Engineer: The target is an Hfq-related domain-containing protein from Synechococcales, possibly just one domain of it, and the binder is an antibody Fv.

Target sequence: MGSSPDRRSADLDTSQPGVRQIQAWIRAELPLSLQLSNGSNLSGRPLWIDPCFLAVEPEPGASPVLINRDAIVLLRSLA

Starting design: VH: EVQLVESGGGLVKPGGSLKLSCTASGFTFSESGMSWVRQTPEKRLEWVAFINDDGSRKYYPDTVKGRFTISRDNAENTLYLQMSSLKSEDTAIYYCARLPSGNKSYWGLGTTLTVSS VL: DIQMTQSPSSLSASLGGRVTITCKASQDIKLWLAWYQHKPGKGPRLLIHYASKLVPGIPSRFSGSGSGRDYSFSISNLEPEDVATYYCLQHYNLYSFGAGTKLELK

Backbone model:
Amino acid sequence: MGSSPDRRSADLDTSQPGVRQIQAWIRAELPLSLQLSNGSNLSGRPLWIDPCFLAVEPEPGASPVLINRDAIVLLRSLA
Amino acid sequence: EVQLVESGGGLVKPGGSLKLSCTASGFTFSESGMSWVRQTPEKRLEWVAFINDDGSRKYYPDTVKGRFTISRDNAENTLYLQMSSLKSEDTAIYYCARLPSGNKSYWGLGTTLTVSS
Amino acid sequence: DIQMTQSPSSLSASLGGRVTITCKASQDIKLWLAWYQHKPGKGPRLLIHYASKLVPGIPSRFSGSGSGRDYSFSISNLEPEDVATYYCLQHYNLYSFGAGTKLELK
């Protein structure tokens, strides 16, 4: 758990149930659907998560899209 | 309403070349990976090319690699397939497609290529 | 390169009946398998994604199941409009279709 703006505050906080749920979806390679704060929608395979971003592969072989976690309004598994 | 409209099919002799086009509407084309898929006379579906959203990555099966080139023009919402060194086994209906992305998939009605002497 | 082995190549079944089609992948595809319906003169129609998830608007008499390398697709209460060719598609690593199953009514 991060507690300050130092290097440790940038660590992924796995005590959060939402983070653990997303990590489970990443391990399961489940398709996700995301609704973003700018009104756009994205679907794809989650690749990794860090304190700032969720990386999603929208199609097989496509370049990952890095999504600012603060911009996610809704996140659901399509599976 | 999503539409994908293919054009440019025809009759070509072996060894010849042809360029297919596909215009897209009703979805955000520039954010979508796109494919060409063909249906052979034996009714098999074969994926033949993929291009990602900005065109920086392209993939082909070995059967067409080196002979087919997929490209896109995002300003014109258009997908292309340049085919060269055509063979009789390339005879097929060619579909412009967005293959599954979540529960969404879009296909055109196809354009026919016949390769015959 | 992932090969998909689809069985059977053709089926004949009675109205109101049930059919099952299978696809086997040459390697684990982690449920990244779709089922398509294709009728002449039309583009293929996505029925099921992620092995078992029904696309909105598709009747619940269509179903899919499976995991790993082995997947199944079933149609119950067959209707005349179900006459079509059905294909599985893996999209775990690029794309591969099964050879197709032609469904006819008796």

Where is the site?

Analyst: Mostly on loops, around target E29 to P31 and P58 to P64, with a strand carrying R45 and the tail around L78. HC and LC denote the antibody's heavy and light chains, each numbered sequentially; residues without a chain label are the target's. All structures and binding effects here are computed, and only experiments could confirm them.

Engineer: The first step pairs W to Y at position 32 in LC CDR1 with S to N at position 52 in LC CDR2. What happens?

Analyst: Predicted affinity rises sharply, and this becomes the working design. Like the tryptophan, LC Y32 hydrogen-bonds to the E29 backbone and rests against P31 and R45, though it loses the packing against E29. LC N52 only grazes L78. Elsewhere, HC R57 gains a hydrogen bond to the G61 backbone, LC L31 reaches A79, and HC R98 loses its salt bridge to E59. This step alone cannot divide the credit between the substitutions.

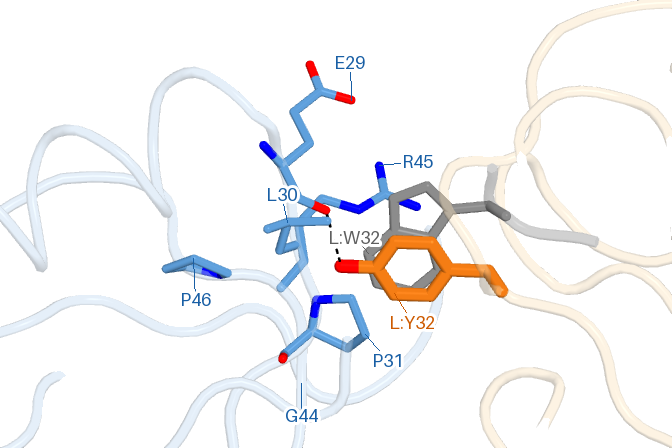
LC W to Y at position 32, near target E29, P31 and R45, with the old side chain gray, the new one orange and target residues blue. In every panel, a dashed line is a polar contact in that particular model; only those that persist from model to model count as bonds in the text.

Engineer: What about L to F at position 94, in LC CDR3?

Analyst: That is predicted to be helpful, and it is carried forward. The leucine only brushes P60, whereas phenylalanine lies against it, and LC Y32 now contacts E29 more fully. A flat aromatic face often suits a proline ring, which may explain the gain.

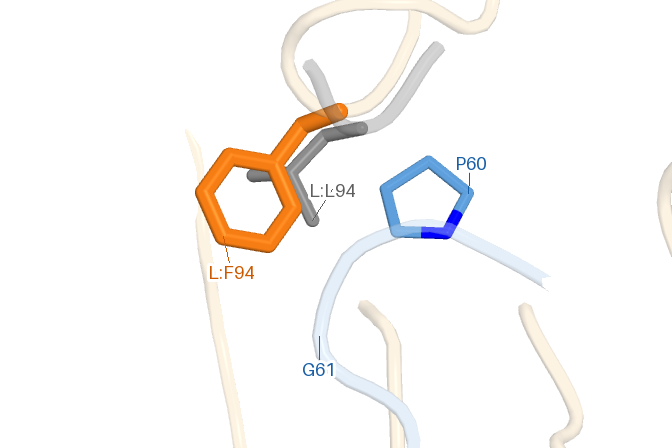
LC L to F at position 94, beside target P60 and G61.

Engineer: And N to D at position 103, in HC CDR3?

Analyst: Predicted binding is essentially unchanged, so the working design stays. Neither side chain makes lasting contact with the target, so the new charge has no evident partner. LC L31 loses contact with P31, and LC Y32 its packing against E29, at no apparent cost.

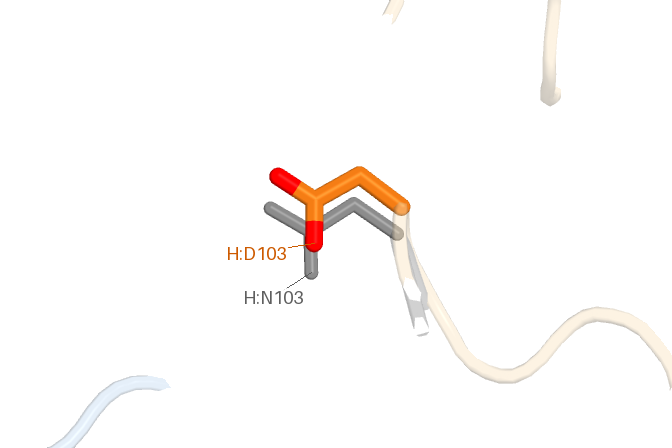
HC N to D at position 103, with no target residue close enough to draw.

Engineer: Next door, how does G to R at HC position 102 fare?

Analyst: It is a predicted loss and is dropped. Glycine sits lightly by S43 and P58, while arginine reaches L42. Meanwhile, LC K30 trades its salt bridge with E29 for a hydrogen bond to the A28 backbone. The bulky, charged residue may shift the binder at the expense of that pairing.

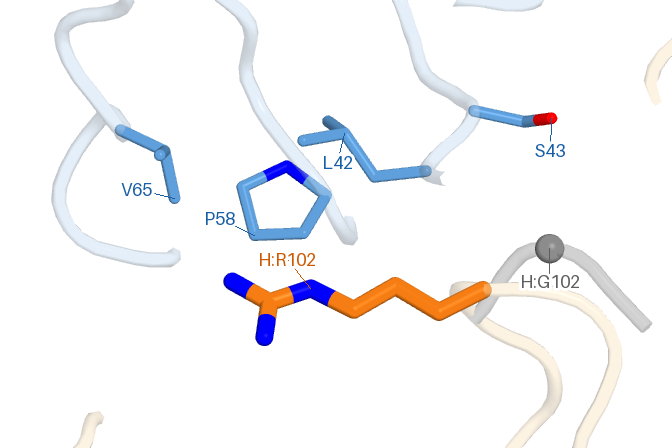
HC G to R at position 102, near target L42, S43 and P58.

Engineer: What does Y to H at position 59, in HC CDR2, do?

Analyst: It is predicted to be harmless, but brings no advantage and is not kept. Histidine covers G61 as tyrosine does and adds a hydrogen bond to its backbone. HC N52 and HC R57 gain contact with A62, while HC F50 leaves G61 and some LC CDR1 packing is lost. Either ring seems adequate against this exposed stretch of backbone.

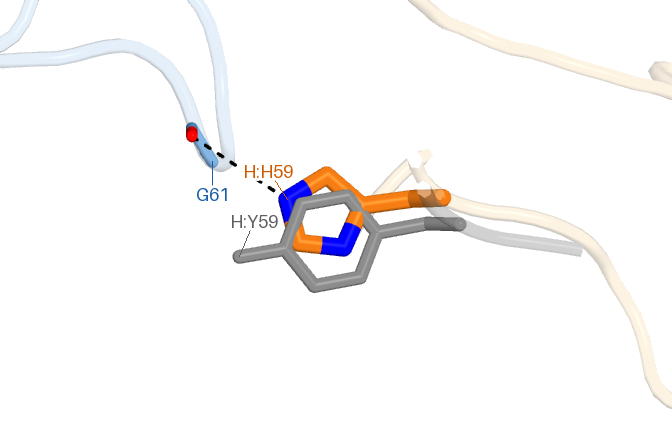
HC Y to H at position 59, beside target G61.

Engineer: In the same loop, what about D to S at HC position 53?

Analyst: The variant is predicted to bind worse, so aspartate stays. It only skims S63, serine makes no lasting contact, and LC Y32 loses its packing against E29. These small changes do not really explain the result.

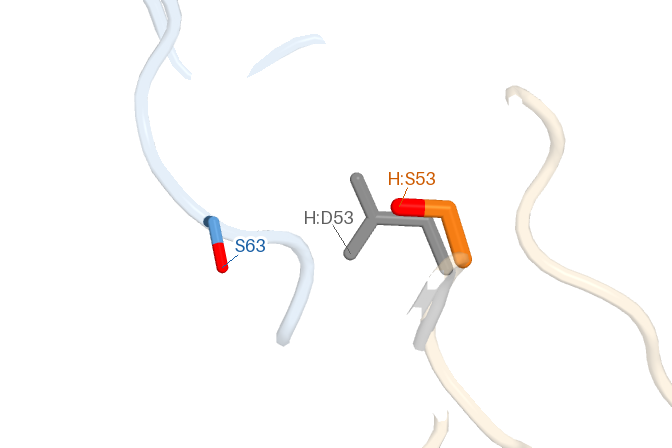
HC D to S at position 53, near target S63.

Engineer: Suppose LC CDR3 takes both H to D at position 91 and F to W at position 94?

Analyst: That gives a large predicted loss, and neither is kept. LC H91 and LC F94 both press against P60 in the working design, but the variant cannot be placed reliably on the target, so its contacts are unknown. A charge beside the nonpolar proline, an oversized ring, or both could be responsible.

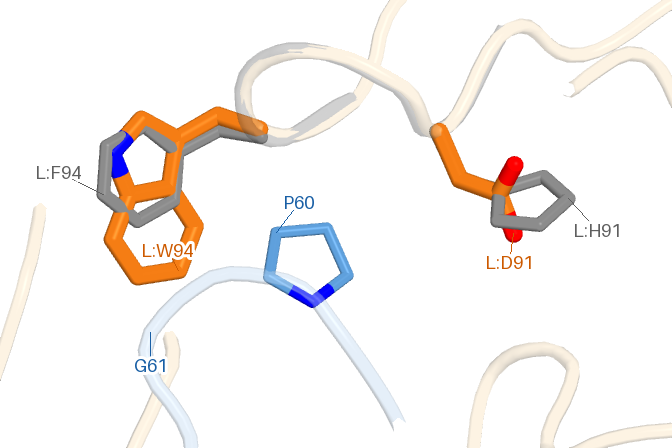
LC H to D at position 91 and F to W at position 94, laid onto the earlier design's pose near target P60 and G61.

Engineer: How about Y to T at LC position 32?

Analyst: Predicted affinity falls steeply, and tyrosine stays. Threonine just grazes P31, giving up the hydrogen bond to the E29 backbone and the packing against E29 and R45. The salt bridge from LC K30 to E29 also goes, as does the contact of LC H91 with P60. Threonine is probably too short to span this patch.

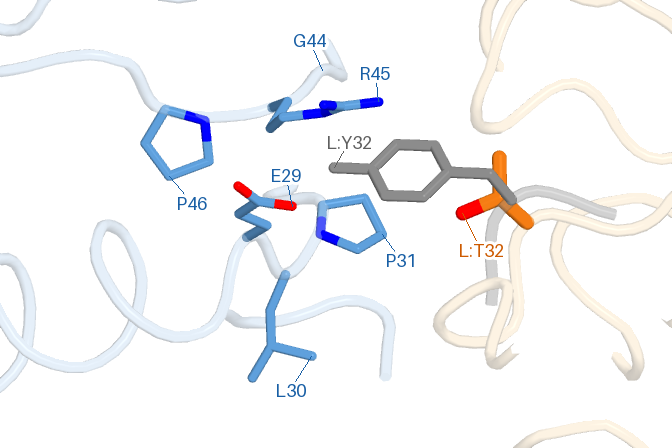
LC Y to T at position 32, near target E29, P31 and R45.

Engineer: What comes of K to Q at position 53, in LC CDR2?

Analyst: Predicted binding is improved, and glutamine joins the working design. Lysine lies against L78, whereas glutamine sits only loosely near R76 and L78. No new bond explains the gain, but removing a positive charge near R76 plausibly eases repulsion.

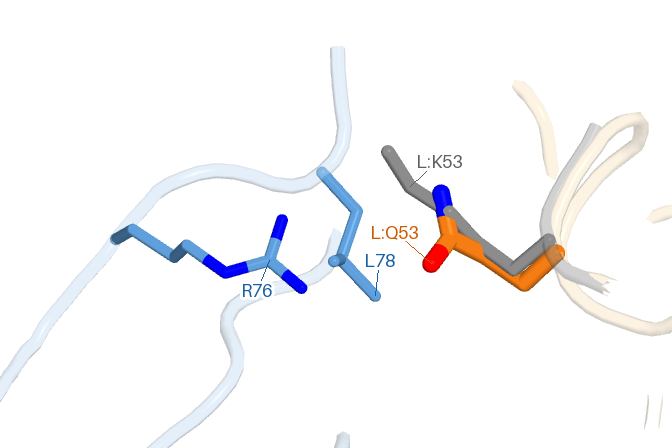
LC K to Q at position 53, near target R76 and L78.

Engineer: And Y to I at position 95, in LC CDR3?

Analyst: That is predicted to be harmful and is set aside. Tyrosine rests on P60, but isoleucine makes no lasting contact. LC F94 also comes away from P60, and HC F50 from E59, although LC H91 gains a backbone hydrogen bond to R45. The tyrosine ring seems to support a cluster around the proline.

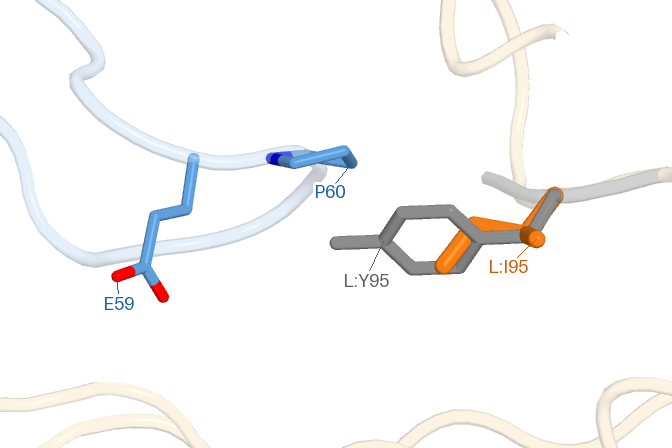
LC Y to I at position 95, beside target E59 and P60.

Engineer: What does N to D at position 52, in HC CDR2, change?

Analyst: Predicted binding stays about level, so asparagine remains. It only brushes G61 to S63, while aspartate contacts A62 and hydrogen-bonds to S63. HC Y59 also gains a hydrogen bond to the G61 backbone. However, HC G33 loses its backbone bond to E59, and LC F94 leaves P60. The gains and losses appear to cancel.

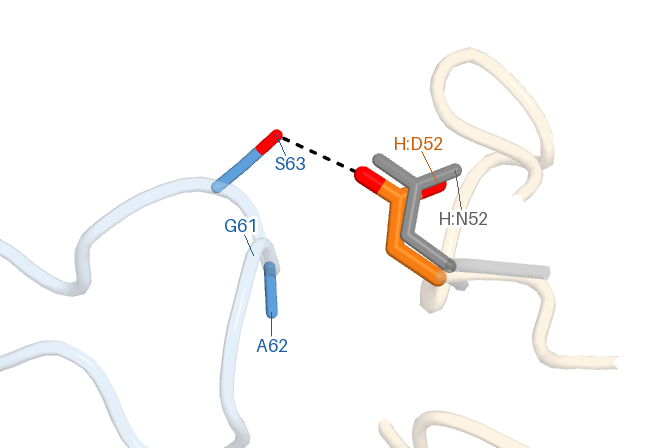
HC N to D at position 52, near target G61, A62 and S63.

Engineer: What about Y to I at LC position 32?

Analyst: Predicted binding is greatly reduced, and the substitution is dropped. Isoleucine keeps contact with P31 but loses E29 and R45. LC K30 loses its salt bridge to E29, and LC Y92 its packing there. A branched, greasy side chain apparently cannot replace the ring's reach.

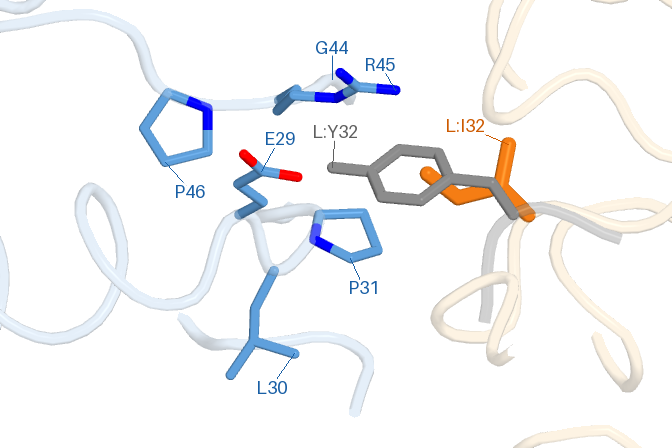
LC Y to I at position 32, near target E29, P31 and R45.

Engineer: And Y to W at LC position 32, restoring the starting residue?

Analyst: It is predicted to bind much worse, so tyrosine stays. Tryptophan keeps the hydrogen bond to the E29 backbone and touches P31, G44 and R45, but it loses the packing against E29, and LC F94 leaves P60. The hydrogen bond is evidently not enough, and the larger ring may seat the binder less well. Since LC N52 is still present, this points to tyrosine as a main source of the first step's gain.

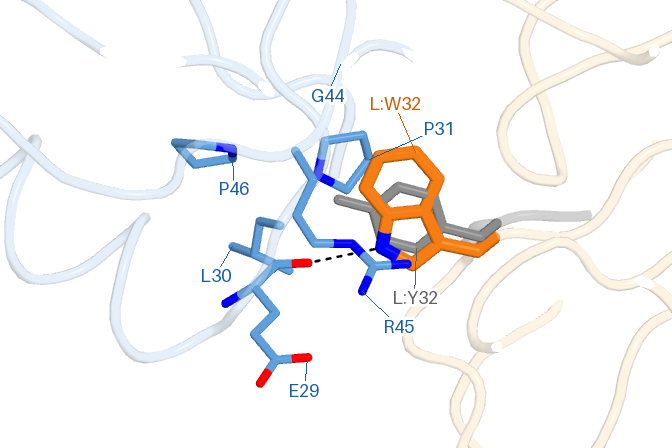
LC Y to W at position 32, near target E29, P31, G44 and R45.

Engineer: What if R to S at position 57 in HC CDR2 comes with Y to F at LC position 32?

Analyst: Predicted affinity falls, and neither is adopted. HC R57 hydrogen-bonds to the A62 backbone, whereas serine only skims G61. Phenylalanine keeps P31 and R45 but, lacking the hydroxyl, loses the hydrogen bond to E29, along with the packing there. The LC K30 salt bridge goes too. The blame cannot be divided, though the loss is milder than with the other position 32 variants, suggesting that ring shape matters.

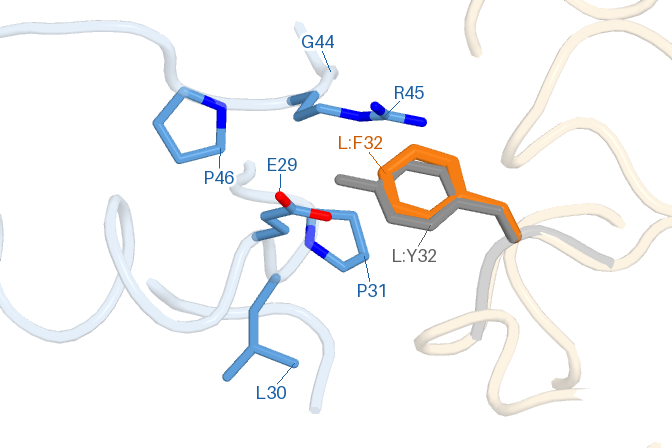
LC Y to F at position 32, near target E29, P31 and R45.

Engineer: How does G to L at position 33, in HC CDR1, fare?

Analyst: It is predicted to be very harmful, so glycine stays. Its backbone hydrogen bond to E59 gives way to leucine contacts with E59 and A62. HC F50 loses E59, HC Y59 loses G61, and the LC K30 salt bridge breaks. The added side chain probably keeps the target loop from approaching closely.

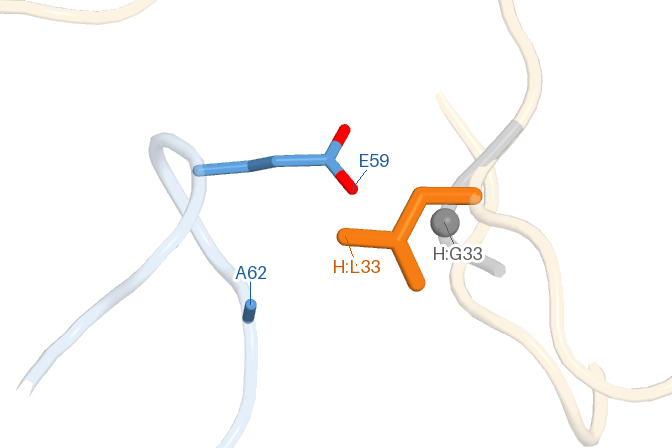
HC G to L at position 33, beside target E59 and A62.

Engineer: Which design comes out best overall?

Analyst: The one with four LC substitutions: W to Y at position 32, S to N at position 52, K to Q at position 53 and L to F at position 94. It is predicted to bind far better than the start, with a confidently modelled interface.

Final design: VH: EVQLVESGGGLVKPGGSLKLSCTASGFTFSESGMSWVRQTPEKRLEWVAFINDDGSRKYYPDTVKGRFTISRDNAENTLYLQMSSLKSEDTAIYYCARLPSGNKSYWGLGTTLTVSS VL: DIQMTQSPSSLSASLGGRVTITCKASQDIKLYLAWYQHKPGKGPRLLIHYANQLVPGIPSRFSGSGSGRDYSFSISNLEPEDVATYYCLQHYNFYSFGAGTKLELK

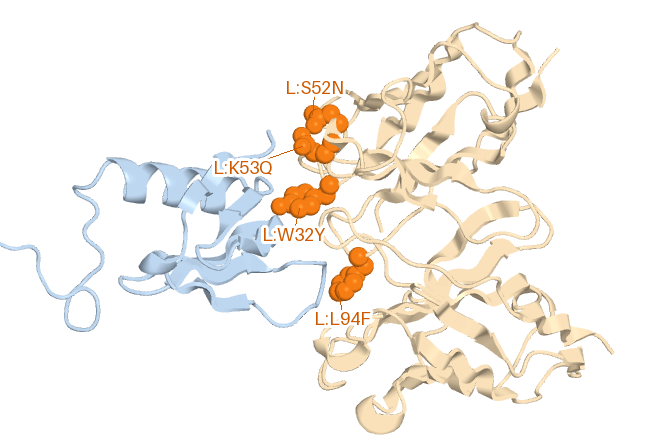
The whole final complex, with the target pale blue, the binder pale orange and the side chains that differ from the start as orange spheres.

Engineer: So what does this target want from a binder?

Analyst: The predictions favor a grip on two patches. At E29, P31 and R45, they favor tyrosine at LC position 32, flanked by the LC K30 salt bridge and the hydrogen bonds of LC Y92. At E59 to A62, they favor rings around P60, from LC H91, LC F94 and LC Y95, with HC G33 leaving room to bond to E59. HC F50 and HC R57 also hold that loop, and HC position 59 accepts tyrosine or histidine. Toward the tail, LC L31 and LC Y50 supply packing, and neutral glutamine is preferred to lysine near R76.

They disfavor branched residues or tryptophan at LC position 32, isoleucine at LC position 95, and aspartate at LC position 91 combined with tryptophan at 94. They also argue against bulky replacements for the glycines at HC positions 33 and 102, and against serine in place of HC D53.